Scientist: What is the target here?

Colleague: It is a YjbR protein from Actinomycetes, and the chain we discuss may be only one domain of it.

Target sequence: MTLEEVVRYVESLPHVKRKGTEAQPAWYVHDRLVVRQQDSQTLVIRVPLSRRESLLEEYPDTFGVPPRMEAHHKVEAYLEQAEPQAVRTAIDLAWEMQCRTSGSP

Scientist: Which part of it does the binder face?

Colleague: Mostly helices, with one loop. One helix offers Glu5, Arg8, Tyr9 and Ser12, and the loop after it offers Leu13, Pro14 and His15. Another helical stretch runs from Gln85 through Arg88, Thr89, Asp92 and Leu93 to Trp95 and Glu96. So the site mixes greasy and aromatic surface with charges of both signs.

Scientist: The binder is a nanobody of 118 residues, numbered straight along the chain rather than by an antibody scheme. This is the first parent sequence.

Starting binder sequence: EVQLQESGGGLVQAGGSLRLSCAASGSTEDIHIWGWYRQAPGKQREVVAVILSSGGTDYVDSVKGRFTISRDNAKNTVYLQMNSLKPEDTAVYYCNVRIFSYEVYEEWGKGTLVTVSS

Computed backbone of the complex, before any changes:
Amino acid sequence: MTLEEVVRYVESLPHVKRKGTEAQPAWYVHDRLVVRQQDSQTLVIRVPLSRRESLLEEYPDTFGVPPRMEAHHKVEAYLEQAEPQAVRTAIDLAWEMQCRTSGSP
Amino acid sequence: EVQLQESGGGLVQAGGSLRLSCAASGSTEDIHIWGWYRQAPGKQREVVAVILSSGGTDYVDSVKGRFTISRDNAKNTVYLQMNSLKPEDTAVYYCNVRIFSYEVYEEWGKGTLVTVSS
Repeated sequence: MTLEEVVRYVESLPHVKRKGTEAQPAWYVHDRLVVRQQDSQTLVIRVPLSRRESLLEEYPDTFGVPPRMEAHHKVEAYLEQAEPQAVRTAIDLAWEMQCRTSGSP
Repeated sequence: EVQLQESGGGLVQAGGSLRLSCAASGSTEDIHIWGWYRQAPGKQREVVAVILSSGGTDYVDSVKGRFTISRDNAKNTVYLQMNSLKPEDTAVYYCNVRIFSYEVYEEWGKGTLVTVSS
């Protein structure tokens, strides 16, 4: 999967704003991170913990969770070997999580 | 190609309710996002509510708790239930769909006018 395909998809989602640098863009909804580029071939996606294990099991070549991320609502996605549908699903889950947590008091 | 038809707009007093409908026809299988947008006189078009094919929803803060987006997949129709209407809700309301297939593109309805009198 290419970064260009990721950009087209995430920027098609409502309320999404691009931040960060040109070399390391990040996408936010309601000032909360949905996905960011970690390096040229790796994304970090804010997936809810309740869905993370099933994504890792279903798409073991697409996603990983290094030890530093185990306690966080995150996965790494490895674009060179990623299933595009898996990445889109993770981005949708991230968007939905961040939209739900944006409730104002 | 997708065609959109809005209905349900009209004149209502403050505190009243309206239900907008948007029926989609044509090649609707690739619709990923359904949305309601509005444009008040002298303002830019703004998003009101969206619903993803996954079921996720979001609303602009000014309508949270008052408006509900829903869809009926069997009828290819999305609804906007608008309760506790305020004069500030006066606008032309547009249905929008975002289609994610080979390319990402949008289709817009022609709009339906909602007028809320004080």

Colleague: All the structures and binding effects we discuss are computed, not measured. Whether any of these designs really binds is unknown. In the starting model, the binder's His32 and Phe100 pack on the target's Tyr9, Leu52 and Val50 lie against Trp95, and Asp58 hydrogen-bonds to His15 and His30.

Scientist: Suppose someone swaps in arginine in place of Ser53, in CDR2. Is that an upgrade for binding?

Colleague: No, a predicted downgrade, so Ser53 stays. The serine has no steady contact with the target, and the model with arginine doesn't settle into a pose we can trust. The contacts therefore don't explain the result.

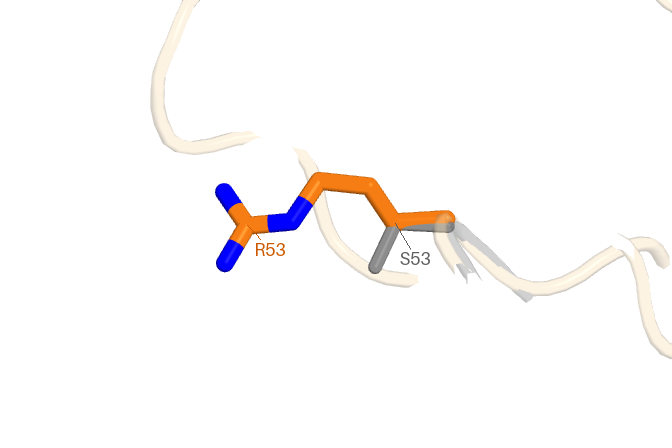
Arginine in place of Ser53, with the old side chain in gray and the new one in orange, laid onto the earlier design's pose; no target residue, which would be blue, is close enough to be drawn. Throughout, dashed lines are the polar contacts of just the one model drawn; the description keeps to bonds found in a majority of the models.

Scientist: Next door in CDR2, can the design with threonine in place of Ser54 out-bind the parent sequence?

Colleague: No, it is predicted to fall short, and Ser54 stays. That serine also has no lasting contact in this parent, and the threonine version gives no reliable pose. Threonine adds only a methyl group, and nothing in the contacts says why that costs anything.

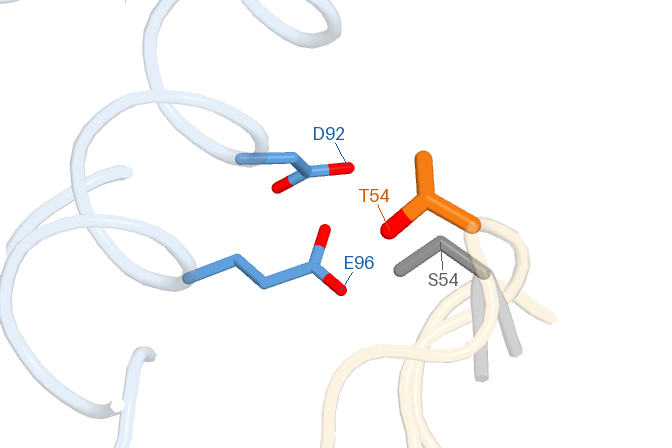
Threonine in place of Ser54, with the target's Asp92 and Glu96.

Scientist: Verdict on a double mutation in CDR3, methionine in place of Arg98 and tyrosine in place of Phe100?

Colleague: Detrimental, by prediction; both original residues stay. Arg98 hydrogen-bonds to the backbone of the target's Ser12, and Phe100 packs on Tyr9 and Arg88. Methionine can't make a side-chain hydrogen bond like arginine's, which may contribute, but the new pose is uncertain and the two changes can't be separated.

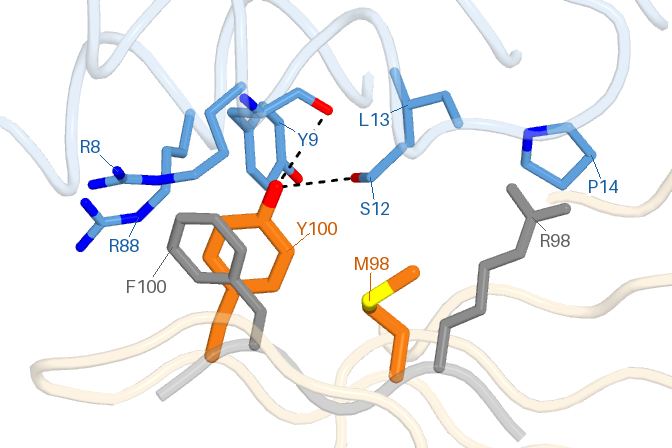
Methionine in place of Arg98 and tyrosine in place of Phe100, with the target's Arg8, Tyr9, Ser12, Leu13, Pro14 and Arg88.

Scientist: Does the design with arginine in place of Ser53 and tyrosine in place of Asp58, both in CDR2, bind the target more tightly than the parent sequence?

Colleague: Yes, more tightly, according to the prediction. Asp58 hydrogen-bonds to His15 and His30 and packs on His15, Trp95 and Cys99. Tyr58 keeps the His15 bond, gives up His30 and Cys99, and packs on Pro14, His15 and Trp95. An aromatic ring plausibly suits that greasy, aromatic patch.

Scientist: And the arginine, which loses when it is alone?

Colleague: Here it lightly contacts the target's Gln85 and Asp92. The whole pose also shifts: the binder's His32 gains Gln85 and Arg88, while Val50 loses Trp95. The pair can't be split from this result, so both Arg53 and Tyr58 go forward in the new parent.

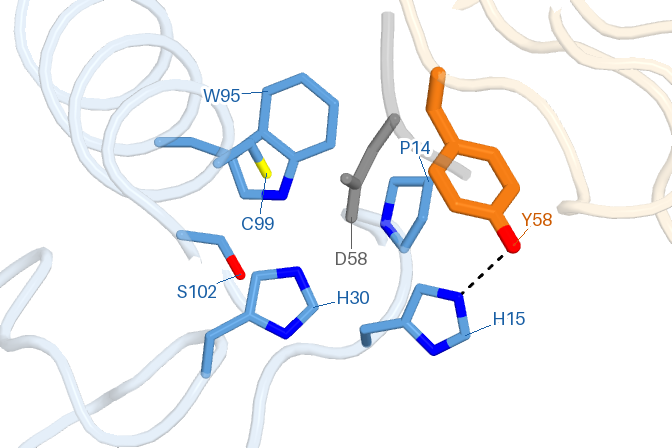
Tyrosine in place of Asp58, with the target's Pro14, His15, His30, Trp95, Cys99 and Ser102.

Scientist: Suppose someone swaps in phenylalanine in place of Leu52, in CDR2. Is that an upgrade for binding?

Colleague: No, a large downgrade is predicted, and Leu52 stays. The leucine packs on the target's Leu13, Asp92 and Trp95. Phenylalanine is greasy too, but bulkier, so it may not fit the same space. The model gives no dependable pose to confirm that.

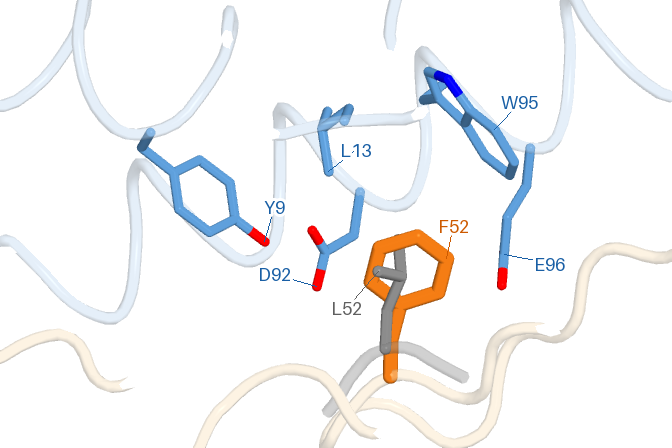
Phenylalanine in place of Leu52, with the target's Tyr9, Leu13, Asp92, Trp95 and Glu96.

Scientist: Can a design with four mutations out-bind the parent sequence: tryptophan in place of His32 in CDR1, histidine in place of Ser54 and lysine in place of Gly56 in CDR2, and isoleucine in place of Phe100 in CDR3?

Colleague: No, it is predicted to fall far short, and none of the four is kept. In this parent, His32 packs on the target's Tyr9 and Arg88 and hydrogen-bonds to Gln85 and Arg88. Ser54 now hydrogen-bonds to Asp92, Gly56 lies close to Trp95 and Glu96, and Phe100 covers Tyr9 and Arg88. The mutant's pose is unreliable. Losing the ring at 100 may hurt, but no single change can be blamed.

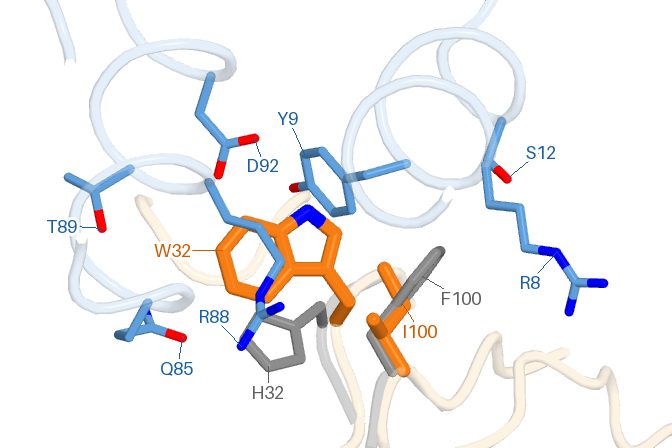
Tryptophan in place of His32 and isoleucine in place of Phe100, laid onto the earlier design's pose, with the target's Arg8, Tyr9, Ser12, Gln85, Arg88, Thr89 and Asp92.

Scientist: Verdict on glutamate in place of Tyr58, in CDR2?

Colleague: Strongly detrimental, by prediction, so the tyrosine stays. Tyr58 packs on the target's Pro14, His15 and Trp95 and hydrogen-bonds to His15. Glutamate has no ring and brings a negative charge, which probably suits that patch poorly. The mutant's own pose is too uncertain to read.

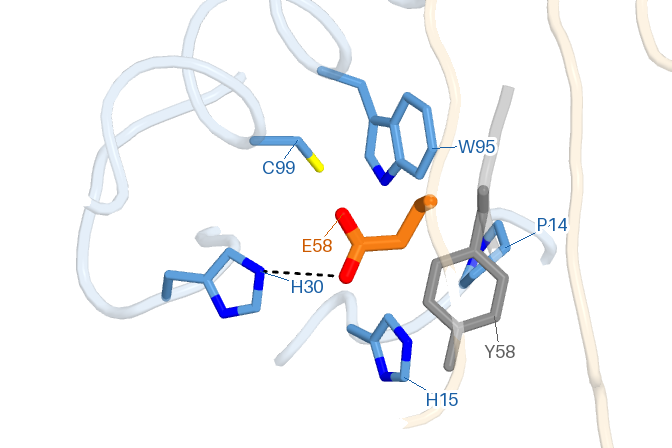
Glutamate in place of Tyr58, with the target's Pro14, His15, His30, Trp95 and Cys99.

Scientist: Does the design with proline in place of Val50, also in CDR2, bind the target more tightly than the parent sequence?

Colleague: No, far less tightly, the prediction says, and Val50 remains. The valine packs on the target's Pro14. Proline is greasy as well, but it stiffens the backbone, which may disturb the loop. Again there is no trustworthy pose to check.

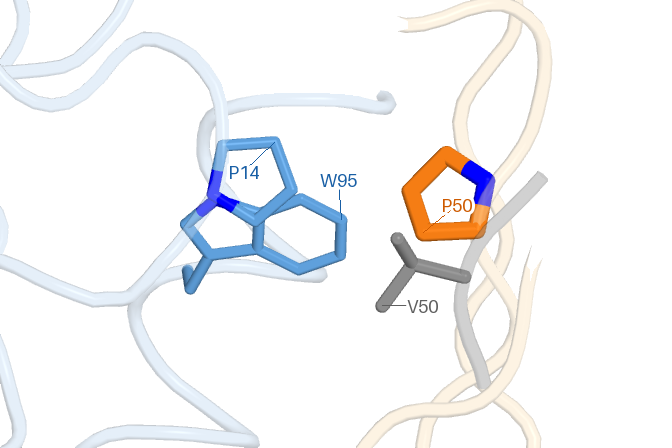
Proline in place of Val50, with the target's Pro14 and Trp95.

Scientist: Suppose someone swaps in tyrosine in place of His32 in CDR1, lysine in place of Leu52 in CDR2, and glutamine in place of Arg98 and tyrosine in place of Val104 in CDR3. Is that an upgrade for binding?

Colleague: No, a large predicted downgrade, and all four are dropped. Leu52 sits among Leu13, Asp92 and Trp95, Arg98 bonds to the backbone of Ser12, and Val104 packs on Arg8. Putting a charged lysine beside Leu13 and Trp95 is a plausible cost, but the mutations come together and the pose isn't settled.

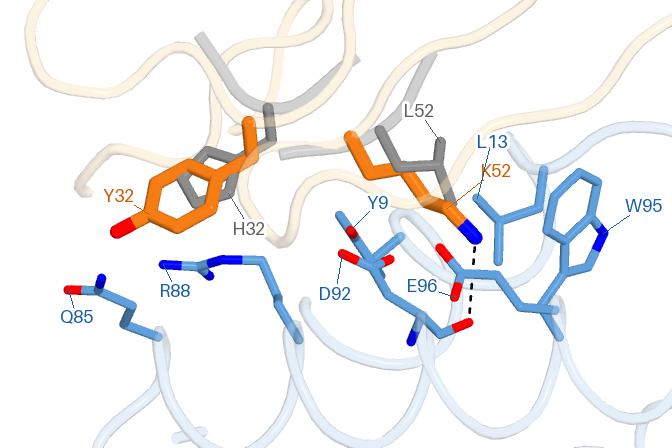
Tyrosine in place of His32 and lysine in place of Leu52, with the target's Tyr9, Leu13, Gln85, Arg88, Asp92, Trp95 and Glu96.

Scientist: Can the design with histidine in place of Arg53, in CDR2, out-bind the parent sequence?

Colleague: No, it is predicted to fall short, and Arg53 stays. Both side chains make the same light contacts with the target's Gln85 and Asp92, so the contact pattern explains little. Histidine is shorter and less firmly positive, which may matter near Asp92.

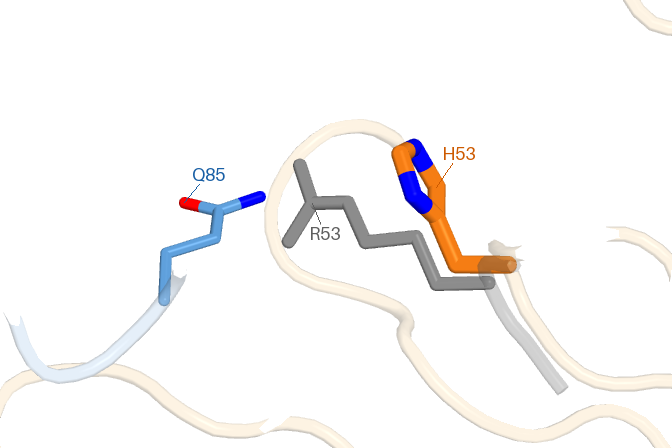
Histidine in place of Arg53, with the target's Gln85.

Scientist: Verdict on arginine in place of Ser54 and glutamine in place of Thr57 in CDR2, with lysine in place of Arg98 and proline in place of Val104 in CDR3?

Colleague: Detrimental, by prediction, and none is carried forward. Ser54 trades its contacts with the target's Asp92 for packing and a hydrogen bond at Thr89 through the new arginine. Lys98 packs on Ser12 but loses the bond to its backbone, and the binder's Ile33 loses Tyr9. Those losses may outweigh the gains, though the blame can't be divided.

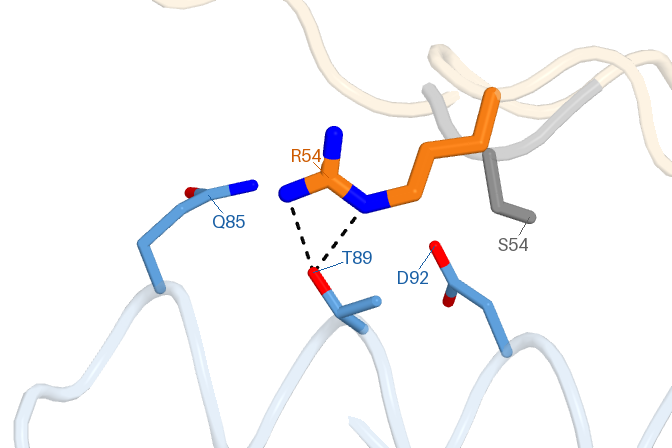
Arginine in place of Ser54, with the target's Gln85, Thr89 and Asp92.

Scientist: Back to a single mutation. Does the design with threonine in place of Ser54 bind the target more tightly than the present parent sequence?

Colleague: Yes, more tightly, as modelled, so Thr54 goes forward. It packs on the target's Thr89 and Asp92 and hydrogen-bonds to Glu96, where the serine packs on and bonds to Asp92 alone. The extra methyl group probably helps it reach Thr89.

Scientist: Yet the same change loses in the starting design.

Colleague: There, Ser54 has no steady contact. The pose has shifted since, with Arg53 and Tyr58 in place, so the same side chain now meets different surroundings.

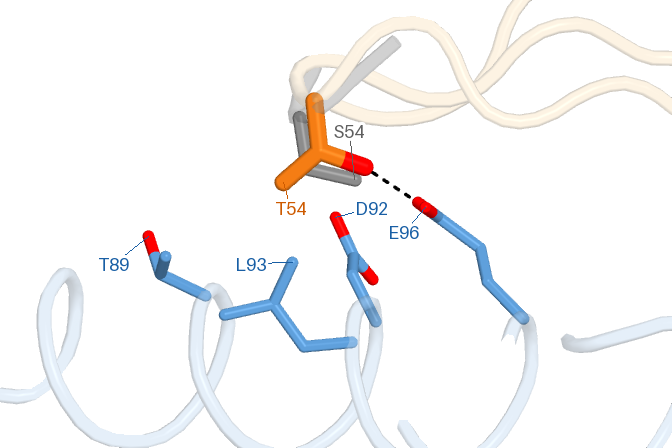
Threonine in place of Ser54, with the target's Thr89, Asp92, Leu93 and Glu96.

Scientist: Suppose someone swaps in asparagine in place of His32, in CDR1. Is that an upgrade for binding?

Colleague: Yes, and a large one by prediction; Asn32 joins the parent. It still packs on the target's Tyr9 and hydrogen-bonds to Gln85, but no longer packs on Arg88. Thr54 also gains a hydrogen bond to Asp92. Perhaps a smaller polar side chain fits better here, though the contacts alone don't account for so large a gain.

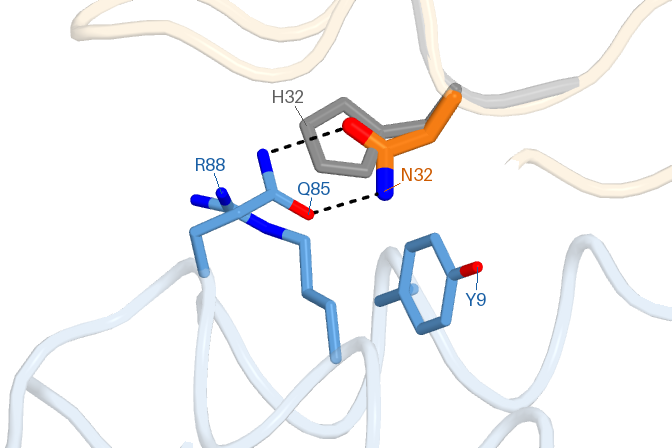
Asparagine in place of His32, with the target's Tyr9, Gln85 and Arg88.

Scientist: Can a design with leucine in place of Ile33 in CDR1, alanine in place of Thr54 and valine in place of Thr57 in CDR2, and lysine in place of Phe100 in CDR3 out-bind the parent sequence?

Colleague: No, it is expected to fall far short, and the parent is unchanged. Thr54 bonds to the target's Asp92 and Glu96, which alanine's side chain can't do. Phe100 packs on Tyr9 and Arg88, and lysine would bring a positive charge close to that arginine. Either could hurt, but the four are tested together and the pose is unreliable.

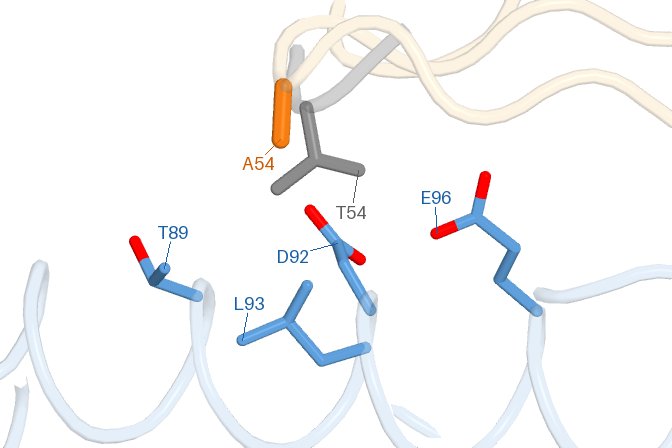
Alanine in place of Thr54, with the target's Thr89, Asp92, Leu93 and Glu96.

Scientist: Verdict on asparagine in place of Asp30 and methionine in place of Trp34 in CDR1, with lysine in place of Arg98 and leucine in place of Val104 in CDR3?

Colleague: Beneficial, by prediction, and all four are carried forward. Asn30 comes near the target's Gln85, while position 34 has no steady contact before or after. Lys98 loses the bond to Ser12's backbone, and Leu104 touches Arg8 and Ser12 only lightly. Elsewhere, Phe100 now packs on Ser12, and the backbones of Phe100 and Tyr102 hydrogen-bond to Arg88 and Arg8. A resettled CDR3 may be the reason, but no one mutation earns the credit.

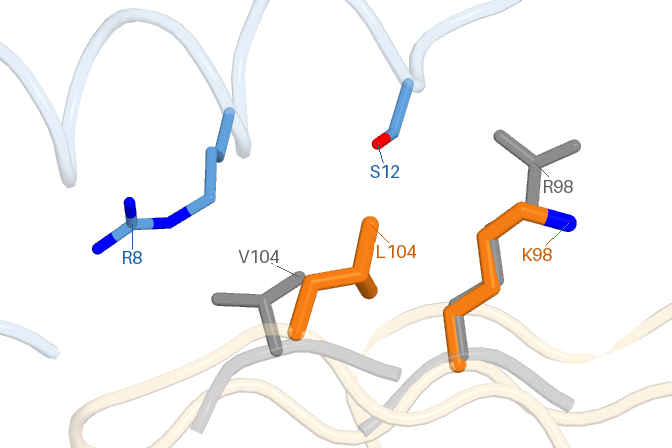
Lysine in place of Arg98 and leucine in place of Val104, with the target's Arg8 and Ser12.

Scientist: Does the design with glycine in place of Ser101, in CDR3, bind the target more tightly than the parent sequence?

Colleague: No, less tightly, the model suggests, and Ser101 stays. The serine only grazes the target's Glu5, and glycine touches nothing. Leu104 packs more firmly on Arg8, but Phe100 loses Ser12 and Tyr102's backbone loses its bond to Arg8. Glycine's flexibility may loosen the loop.

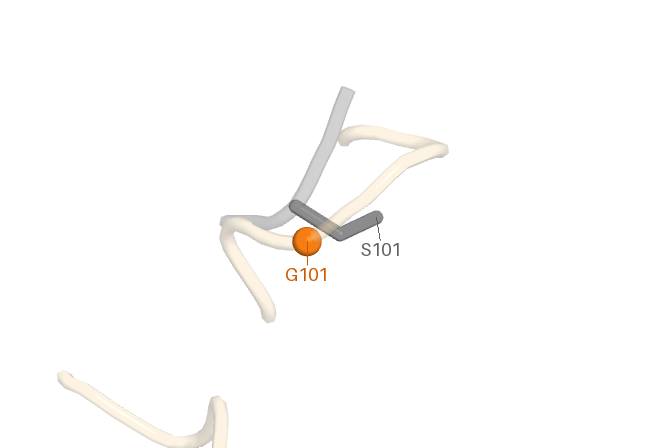
Glycine in place of Ser101, with no target residue close enough to be drawn.

Scientist: Suppose someone swaps in serine in place of Asn30 and phenylalanine in place of Asn32, both in CDR1. Is that an upgrade for binding?

Colleague: No, a large downgrade is predicted, and both asparagines stay. Phe32 packs on the target's Tyr9, Gln85 and Arg88, more surface than Asn32 covers, but it can't keep the hydrogen bond to Gln85. Ser30 loses its light touch on Gln85, and Thr54 loses Thr89. The lost polar contact is a likely factor, though the two changes aren't separated.

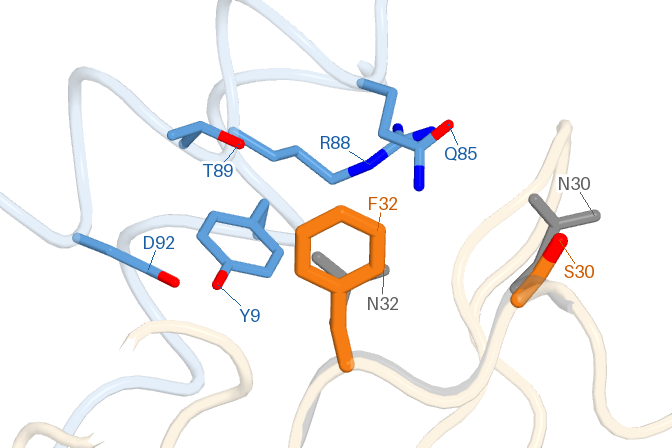
Serine in place of Asn30 and phenylalanine in place of Asn32, with the target's Tyr9, Gln85, Arg88, Thr89 and Asp92.

Scientist: So which design ends up as the best?

Colleague: The one with Asn30, Asn32, Met34, Arg53, Thr54, Tyr58, Lys98 and Leu104. It is predicted to bind far better than the starting design, with a confident modelled interface.

Final binder sequence: EVQLQESGGGLVQAGGSLRLSCAASGSTENINIMGWYRQAPGKQREVVAVILRTGGTYYVDSVKGRFTISRDNAKNTVYLQMNSLKPEDTAVYYCNVKIFSYELYEEWGKGTLVTVSS

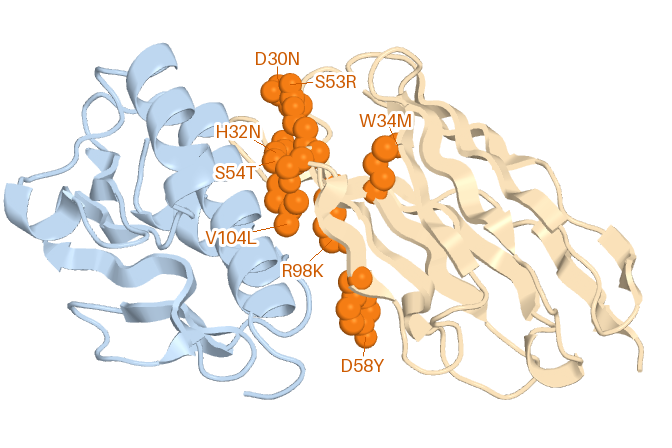
The whole final complex, with the target in pale blue, the binder in pale orange, and the side chains that differ from the start as orange spheres.

Scientist: What does this target want from a binder?

Colleague: The predictions favor a greasy and aromatic CDR2 core with polar contacts around it. Position 58 wants tyrosine against Pro14, His15 and Trp95; avoid glutamate there. Position 52 wants leucine beside Leu13 and Trp95, since phenylalanine is predicted to be much worse. Position 50 wants valine on Pro14, not proline.

Scientist: And the polar positions?

Colleague: Position 54 favors threonine, which reaches Thr89, Asp92 and Glu96, but only once the pose has shifted. Position 53 favors arginine over histidine in that same setting, though arginine alone doesn't help the starting design. Position 32 favors asparagine, small and able to bond to Gln85. The larger aromatics all lose there, though always alongside other mutations.

Scientist: What about CDR3?

Colleague: Keep phenylalanine at 100, against Tyr9, Ser12 and Arg88. Tyrosine, isoleucine and lysine each appear only in losing groups, so that advice is less certain. Serine is favored over glycine at 101. Lysine at 98 and leucine at 104 belong to a winning group, but lysine at 98 also appears in a losing one, so neither is proven on its own. The broader lesson is to retest a mutation when the pose changes, because its predicted effect can reverse.